# Varying a minibinder against a TIGR02646 family protein

The target is a TIGR02646 family protein from Enterobacterales, or possibly one domain of it.

Target sequence: MRQIIKNKEPIELTTYKKIKDAEYDGPNFTPVKAIVRSSLLNEQGFLCAYCMRRINFETMKIEHWACQQKHPNHQLDYANLLACCLGHEGCSPHEQTCDTLKGSCELKFSPANSHHRINDIIRYDFLGEISSTDDSFNMQINKVLNLNKSRLKLNRREALKVIQAKLAEKIGSRKSAEIQKLINIYNQKNSQGKFFEYYGIIIYYLQKKFN

Starting binder, a 70-residue minibinder: GEEEMSQESAELYIALLKAYLARPKEYPKESRKRIFAIFEKYLKKIENSSPEEGEEYAELLARLREALNS

Folding the sequences together gives this model.
């Protein structure tokens, strides 16, 4: 999980919100929904907001961070909308992750809220485990989002091995300026507008190399 | 047969299409095929309901195809 910088609300959503009784998945929402999906993918670099797995237009769901059931007045608030993976939809609850498992549950922090400072409260270990410095949110990472499911830990560990192998190509320690260049590379979208899958653990690992 | 759209729905879809066509490059190329398919479907449905305005709708469709390929 890593901070998402929200783009400006799509004008198509702004236009739709002006109609009487506008609602999410209401009449005439289909083209607006396609535009919103595309905008969310763009700002998230084609990564799930929670687990950071690769997503695309076909393999995503729109997540309401403040769920529609408990927060109906936020259903069209662009700042409340995230792109998430399918999270093993259709499987048993213990297999489900992210938005699919979360459902109508509350989360303490949002990756899309700059005041929540998500990058400062998320930790990773070398086994691919994700945790939070906030105890309540750490429980939600495990219980509400199931982000430490075995397959997700393995996938994050594999992403970490890529950067570890790159650092091992040189004999001796790398200088701080060289580590900062690597951080900058992973913090940038590629020519297809995509971040590296699971890049949060990569950035966390590289930042610890300054210490 | 295709079902006709209400005038209110048709006006909204045209407004949304014009908003999209003003800045299609803000969206990833990967998404443009899906957005194209949605707007093309509704534009043809609107055209069938108002054939006397067909030249305007043909121009919008041409702009939509151009946005897809840019």
């Amino acid at each position: 999980m890593r901070q998402i910088i929200k783009n400006k609300e799509p004008i198509e959503l702004t236009t739709y919100k002006k109609i009487k009784d506008a609602e999410y998945d209401g009449p005439n929402f289909t083209p607006v929904k396609a535009i919103v999906r595309s905008s969310l993918l763009n700002e998230q670099g084609f990564l799930c907001a929670y687990c950071m797995r690769r997503i695309n237009f076909e393999t995503m769901k729109i997540e309401h961070w403040a769920c529609q059931q408990k927060h109906p007045n936020h259903q069209l608030d662009y700042a409340n909308l995230l792109a998430c993976c399918l999270g093993h939809e259709g499987c048993s609850p213990h297999e489900q992750t992210c938005d699919t498992l979360k459902g109508s549950c509350e989360l303490k922090f949002s990756p899309a809220n700059s005041h929540h400072r998500i990058n400062d409260i998320i930790r990773y270990d070398f086994l691919g485990e994700i945790s939070s410095t906030d105890d309540s949110f750490n429980m939600q990472i495990n219980k509400v989002l199931n982000l430490n499911k075995s397959r997700l830990k393995l996938n994050r560990r594999e992403a970490l091995k890529v950067i570890q192998a790159k650092l091992a190509e040189k004999i001796g320690s790398r200088k701080s300026a060289e580590i900062q260049k690597l951080i900058n590379i992973y913090n940038q979208k590629n020519s297809q507008g995509k971040f590296f899958e699971y890049y949060g653990i990569i950035i966390y690992y590289l930042q610890k190399k300054f210490n | 047969g295709e079902e006709e759209m209400s005038q209110e729905s048709a006006e909204l879809y045209i407004a949304l299409l014009k908003a999209y066509l003003a800045r299609p490059k803000e969206y990833p190329k990967e998404s443009r095929k899906r957005i194209f398919a949605i707007f093309e479907k509704y534009l043809k449905k609107i055209e069938n309901s108002s054939p006397e305005e067909g030249e305007e709708y043909a121009e919008l469709l041409a702009r939509l195809r151009e946005a897809l390929n840019s």

Every structure and binding outcome here comes from computation rather than experiment.

## 1. Variant S31H

Ser31, on the binder's second helix, hydrogen-bonds to the target's Ser38 and lies against its Phe57. The predicted binding call for S31H is a loss, so the starting binder remains the working design.

Histidine keeps those contacts and also reaches the target's Leu41 and Phe46. Reaching more residues need not help: this patch is largely hydrophobic, and a rigid, polar ring may suit it poorly.

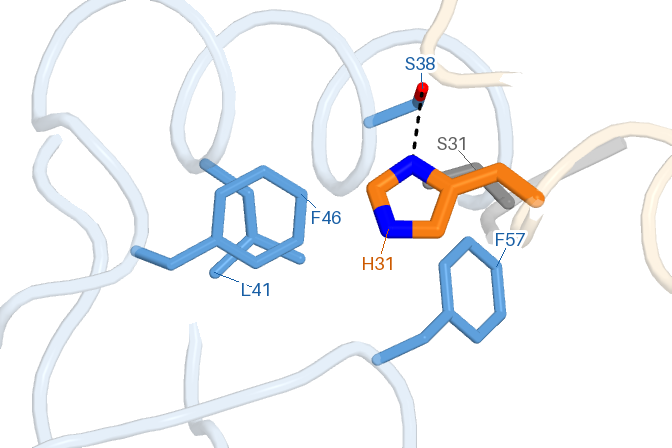
S31H beside the target's Ser38, Leu41, Phe46 and Phe57, with the old side chain gray, the new one orange and target residues blue. The close-ups each come from a single predicted structure, whose polar contacts are dashed; the text counts only contacts that most of the models share.

## 2. Variant A19S

Ala19, on the binder's first helix, rests against the target's Glu12. With A19S, predicted affinity increases, and this variant becomes the working design.

Serine keeps the contact and adds a hydrogen bond to Glu12, a plausible source of the gain for very little extra bulk. Elsewhere, the binder's Leu16 now touches the target's Pro31, and the binder's Ile35 reaches Ala34 and Phe57.

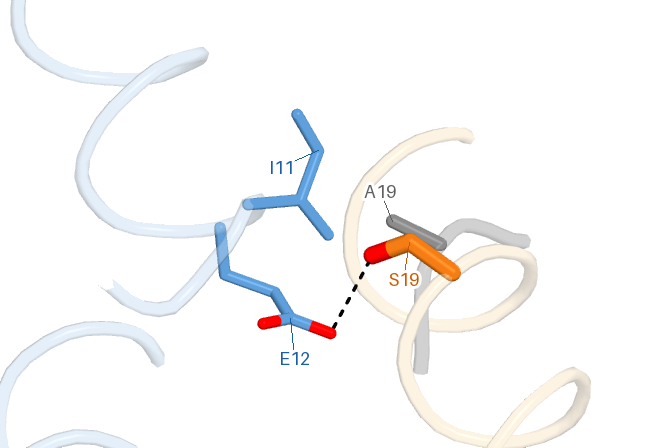
A19S with the target's Ile11 and Glu12.

## 3. Variant L12Q

The binder's Leu12, on the first helix, sits against the target's Ile19 and Asn28. What L12Q is predicted to produce is far weaker binding, and leucine stays.

The variant has no reliable bound pose, so there are no new contacts to read. A polar amide is probably a poor substitute for leucine's hydrocarbon surface beside Ile19.

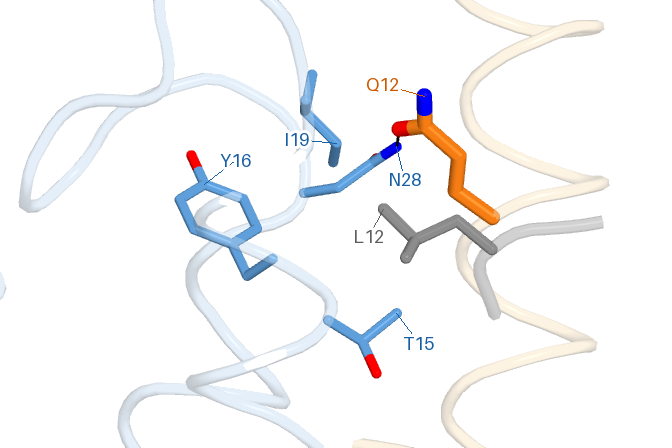
L12Q with the target's Thr15, Tyr16, Ile19 and Asn28.

## 4. Variant E30K

In the working design, Glu30 on the second helix touches the target's Phe46 and forms a salt bridge with its Lys194. In terms of predicted binding, E30K is a large step backward, and it is discarded.

The binder can no longer be placed on the target with confidence. The likely cause is the lost salt bridge, perhaps made worse by setting a positive charge near Lys194.

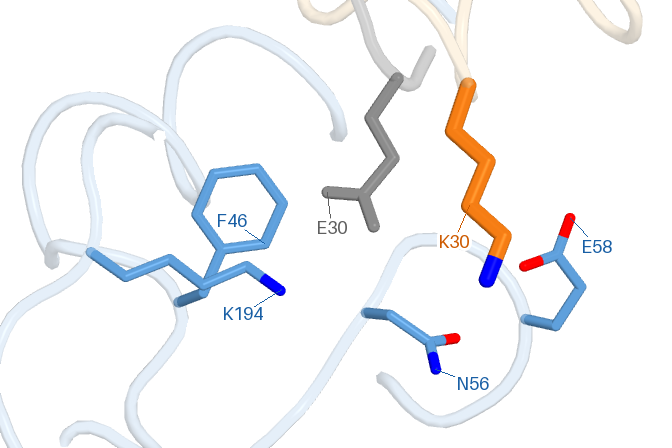
E30K with the target's Phe46, Asn56, Glu58 and Lys194.

## 5. Variant Y42M

The binder's Tyr42, farther along the second helix, lies against the target's Pro31. The binder bearing Y42M is expected to engage the target less tightly than the working design does, so tyrosine stays.

Methionine makes no lasting contact with the target. The binder's Leu16 also loses Pro31, and its Ile35 loses Phe57. Aromatic rings often stack well against proline, and a flexible methionine probably cannot supply the same flat face.

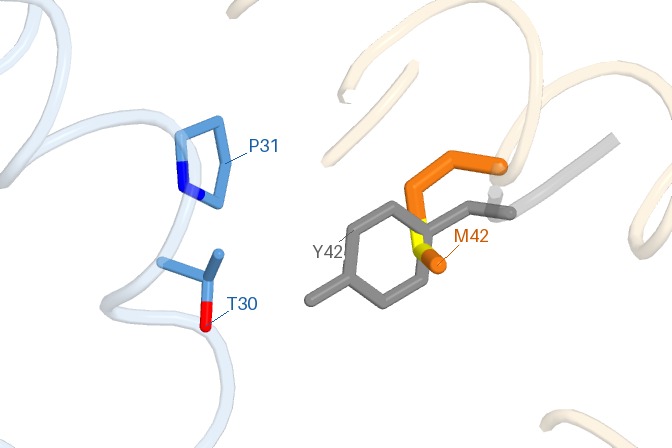
Y42M with the target's Thr30 and Pro31.

## 6. Variant F39Y

Phe39, on the binder's second helix, contacts the target's Pro31 and Ile35. The F39Y variant is predicted to bind far less tightly than the working design and is set aside.

Tyrosine keeps both contacts and adds a hydrogen bond to the backbone of Pro31. However, the binder's Ile35 loses Phe57 and its Ile38 loses Thr30. Fitting a hydroxyl into this nonpolar spot may cost more than the new bond repays.

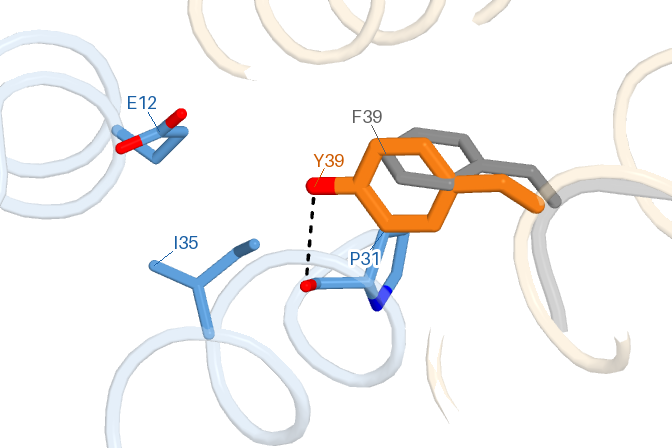
F39Y with the target's Glu12, Pro31 and Ile35.

## 7. Variant E30Y

This mutation puts an aromatic ring in place of the binder's Glu30, the neighbor of the target's Phe46 and the salt-bridge partner of Lys194. The computed call for E30Y is a large loss, and glutamate stays.

Again, no dependable pose emerges. Tyrosine is neutral, so repulsion from Lys194 cannot explain both results at this position. Both replacements remove the negative charge, which suggests that the salt bridge itself matters.

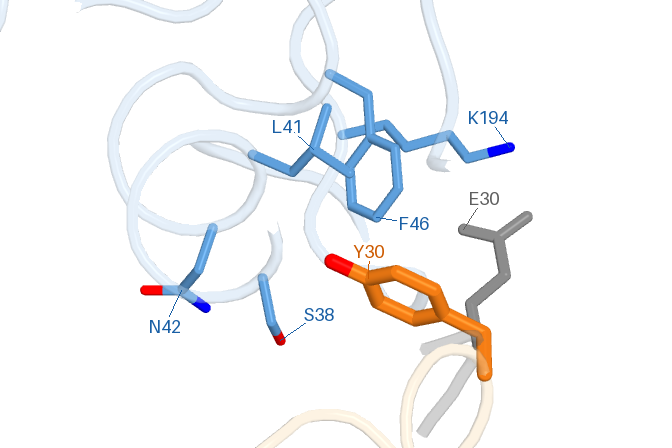
E30Y with the target's Ser38, Leu41, Asn42, Phe46 and Lys194.

## 8. Variant S6A

The binder's Ser6 lies in a loop before the first helix and has no consistent contact with the target. With S6A, predicted affinity falls far below that of the working design, so serine is retained.

Alanine makes no stable contact either, while the binder's Leu16 loses Pro31 and its Ile35 loses Phe57. These changes do not explain so large a drop. Serine often caps the start of a helix, so an effect on the binder's own structure is possible.

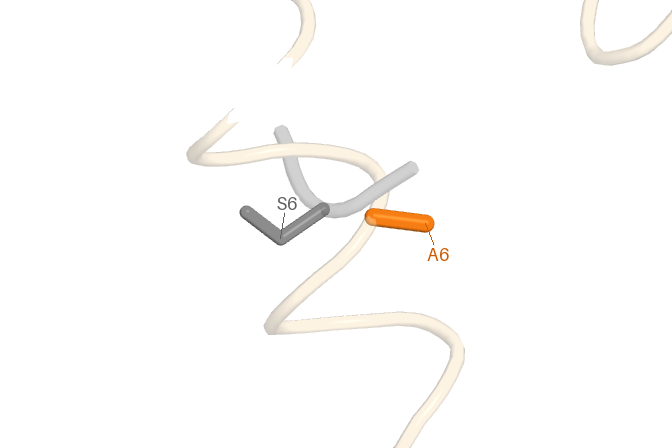
S6A, with no target residue near enough to be drawn.

## 9. Variant Y20F

Tyr20, on the binder's first helix, touches the target's Ile35 and makes a backbone hydrogen bond to Glu12. What Y20F produces in the prediction is tighter binding, and it joins A19S in the working design.

Phenylalanine keeps both interactions, while the binder's Ile35 loses Phe57, so the contacts offer no direct explanation. The tyrosine hydroxyl had no hydrogen-bond partner on the target, and removing it may lower the cost of burying the ring.

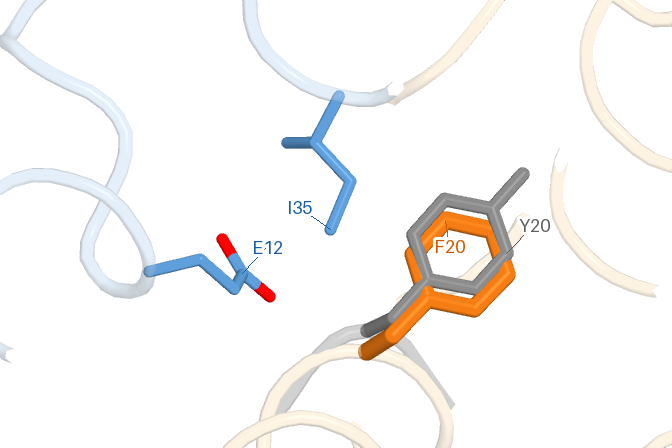
Y20F with the target's Glu12 and Ile35.

## 10. Variant F20L

The binder's new Phe20, still touching the target's Ile35 and bonded through its backbone to Glu12, now becomes leucine. In terms of modelled binding, F20L is a step backward, and phenylalanine stays.

Leucine still touches Ile35, but the bond to Glu12 disappears. The binder's Leu16 also loses Thr15, and its Glu30 loses Phe46. Tyrosine and phenylalanine both support that backbone bond, so a ring may help seat the helix in a way that leucine does not.

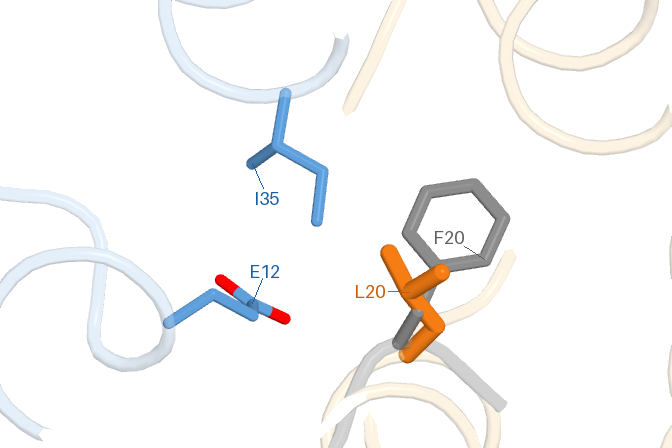
F20L with the target's Glu12 and Ile35.

## 11. Variant L16N

Leu16, on the binder's first helix, nestles among the target's Glu12, Thr15 and Val32. The binder bearing L16N is predicted to engage the target far less tightly than the working design does, and the mutation is dropped.

The binder adopts a different pose, in which asparagine touches the target's Asn28 and Thr30 and hydrogen-bonds to Thr30 and to the backbone of Phe29 and Thr30. These bonds apparently cannot make up for leucine, which probably anchors the original arrangement.

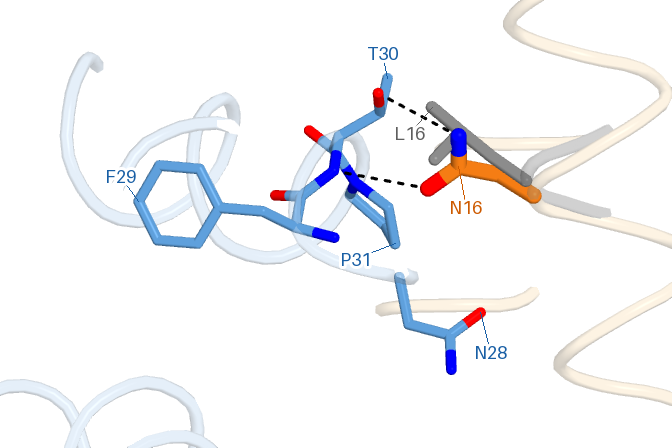
L16N with the target's Asn28, Phe29, Thr30 and Pro31, the old binder laid onto the new pose.

## 12. Variant R34M

Arg34, on the binder's second helix, runs along the target's Phe57 and Glu58 and forms a salt bridge with the latter. The R34M variant is expected to bind about as tightly as the working design, which keeps its arginine.

Methionine gives up the salt bridge but still touches both residues. A long side chain covering this surface may therefore matter more than its charge. Salt bridges need not be equally valuable, as the contrast with Glu30 suggests.

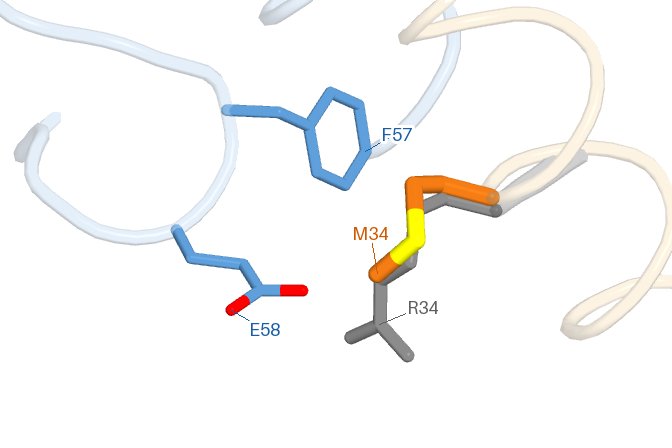
R34M with the target's Phe57 and Glu58.

## 13. Variant I35R

The binder's Ile35, on the second helix, contacts the target's Ala34 and Ile35. The predicted call for I35R is essentially no change, and isoleucine stays.

The pose shifts, and arginine touches the target's Ile35 and forms a salt bridge with Glu12. The binder's Ser19 moves its hydrogen bond from Glu12 to Thr15, its Leu12 reaches the target's Tyr16, and its Tyr13 loses a hydrogen bond to Asn28. The gains and losses seem to cancel.

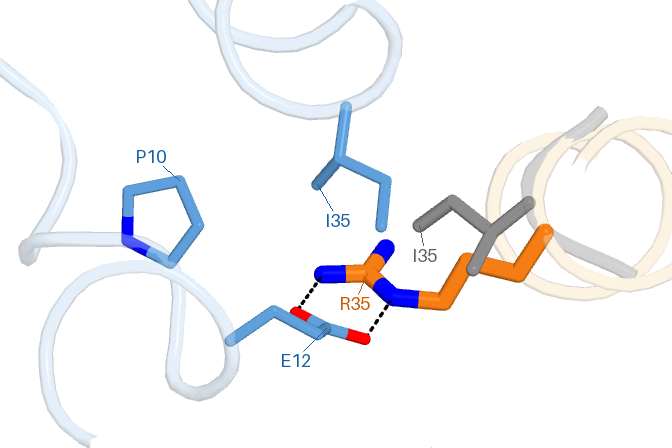
I35R with the target's Pro10, Glu12 and Ile35, the old binder laid onto the new pose.

## 14. Variant I38R

The binder's Ile38, on the second helix, sits against the target's Thr30 and Pro31. With I38R, computed affinity decreases sharply relative to the working design, so isoleucine is kept.

No trustworthy pose is found. A compact hydrophobic side chain probably suits this surface, whereas a long, charged one may have neither room nor an acidic partner.

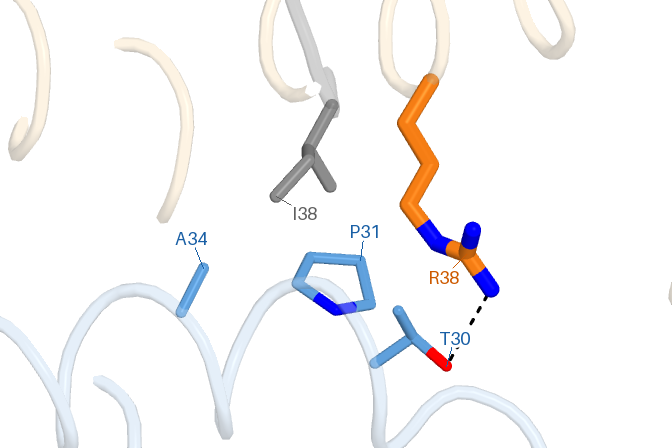
I38R with the target's Thr30, Pro31 and Ala34.

## 15. Variant S31L

The binder's Ser31 still hydrogen-bonds to the target's Ser38 and touches Phe57. What S31L is predicted to produce is tighter binding, and it enters the working design.

Leucine gives up the hydrogen bond but contacts Ser38, Leu41, Phe46 and Phe57. Histidine reached the same residues and fared worse, so the advantage probably lies in leucine's nonpolar character and shape. The binder's Tyr27 also gains contact with Asn42. The improvement comes even though Ser19 loses its hydrogen bond to Glu12, Phe20 loses the target's Ile35, and the binder's Ile35 loses Ala34.

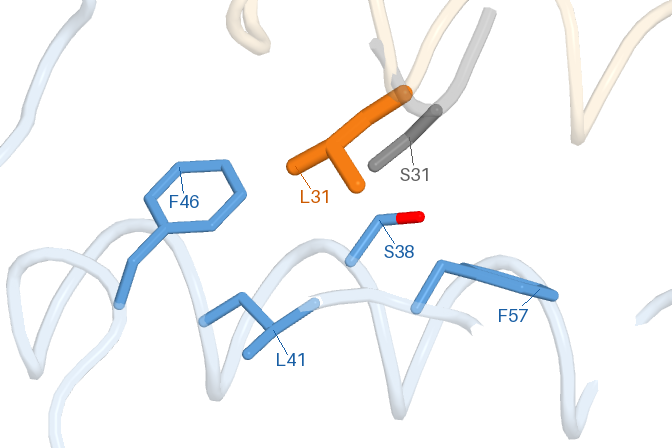
S31L with the target's Ser38, Leu41, Phe46 and Phe57.

## The best design

The best design carries A19S, Y20F and S31L. It is predicted to bind far better than the starting binder, with a confidently modelled interface.

Final sequence: GEEEMSQESAELYIALLKSFLARPKEYPKELRKRIFAIFEKYLKKIENSSPEEGEEYAELLARLREALNS

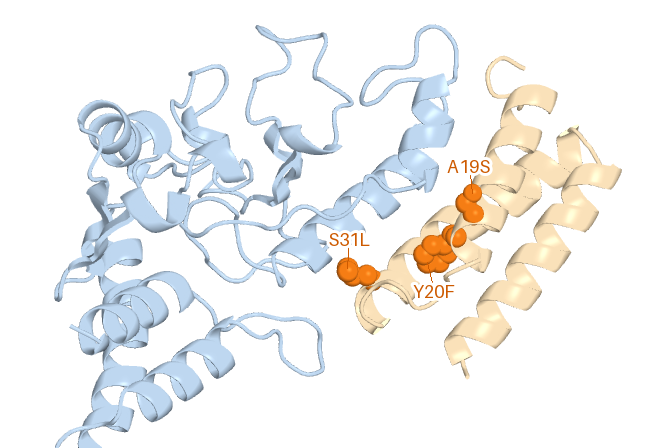
The whole final complex, with the target pale blue, the binder pale orange and the side chains that differ from the start as orange spheres.

## What this target wants from a binder

The predictions favor a largely hydrophobic binder face. On the first helix, they favor Leu12 against the target's Ile19 and Leu16 beside Val32, with phenylalanine at position 20. On the second, they favor Leu31 in the patch formed by the target's Leu41, Phe46 and Phe57, with Ile38, Phe39 and Tyr42 gathered around Pro31.

Among the binder's polar residues, they favor Glu30 opposite the target's Lys194, serine at 19 beside Glu12, and Ser6, though its role is unexplained. Positions 34 and 35 look more tolerant, accepting methionine and arginine respectively. The binder's Ser9 and Tyr13 bond to Asn28, its Arg23 pairs with Glu12, and its Tyr27 and Pro28 lie against Asn42, but these positions are untested.

The predictions argue against polar or charged replacements at binder positions 12, 16 and 38, histidine at 31, a hydroxyl on the ring at 20 or 39, and losing the ring at 20 or 42 or the acid at 30. They favor a good hydrophobic fit over a hydrogen bond gained at its expense.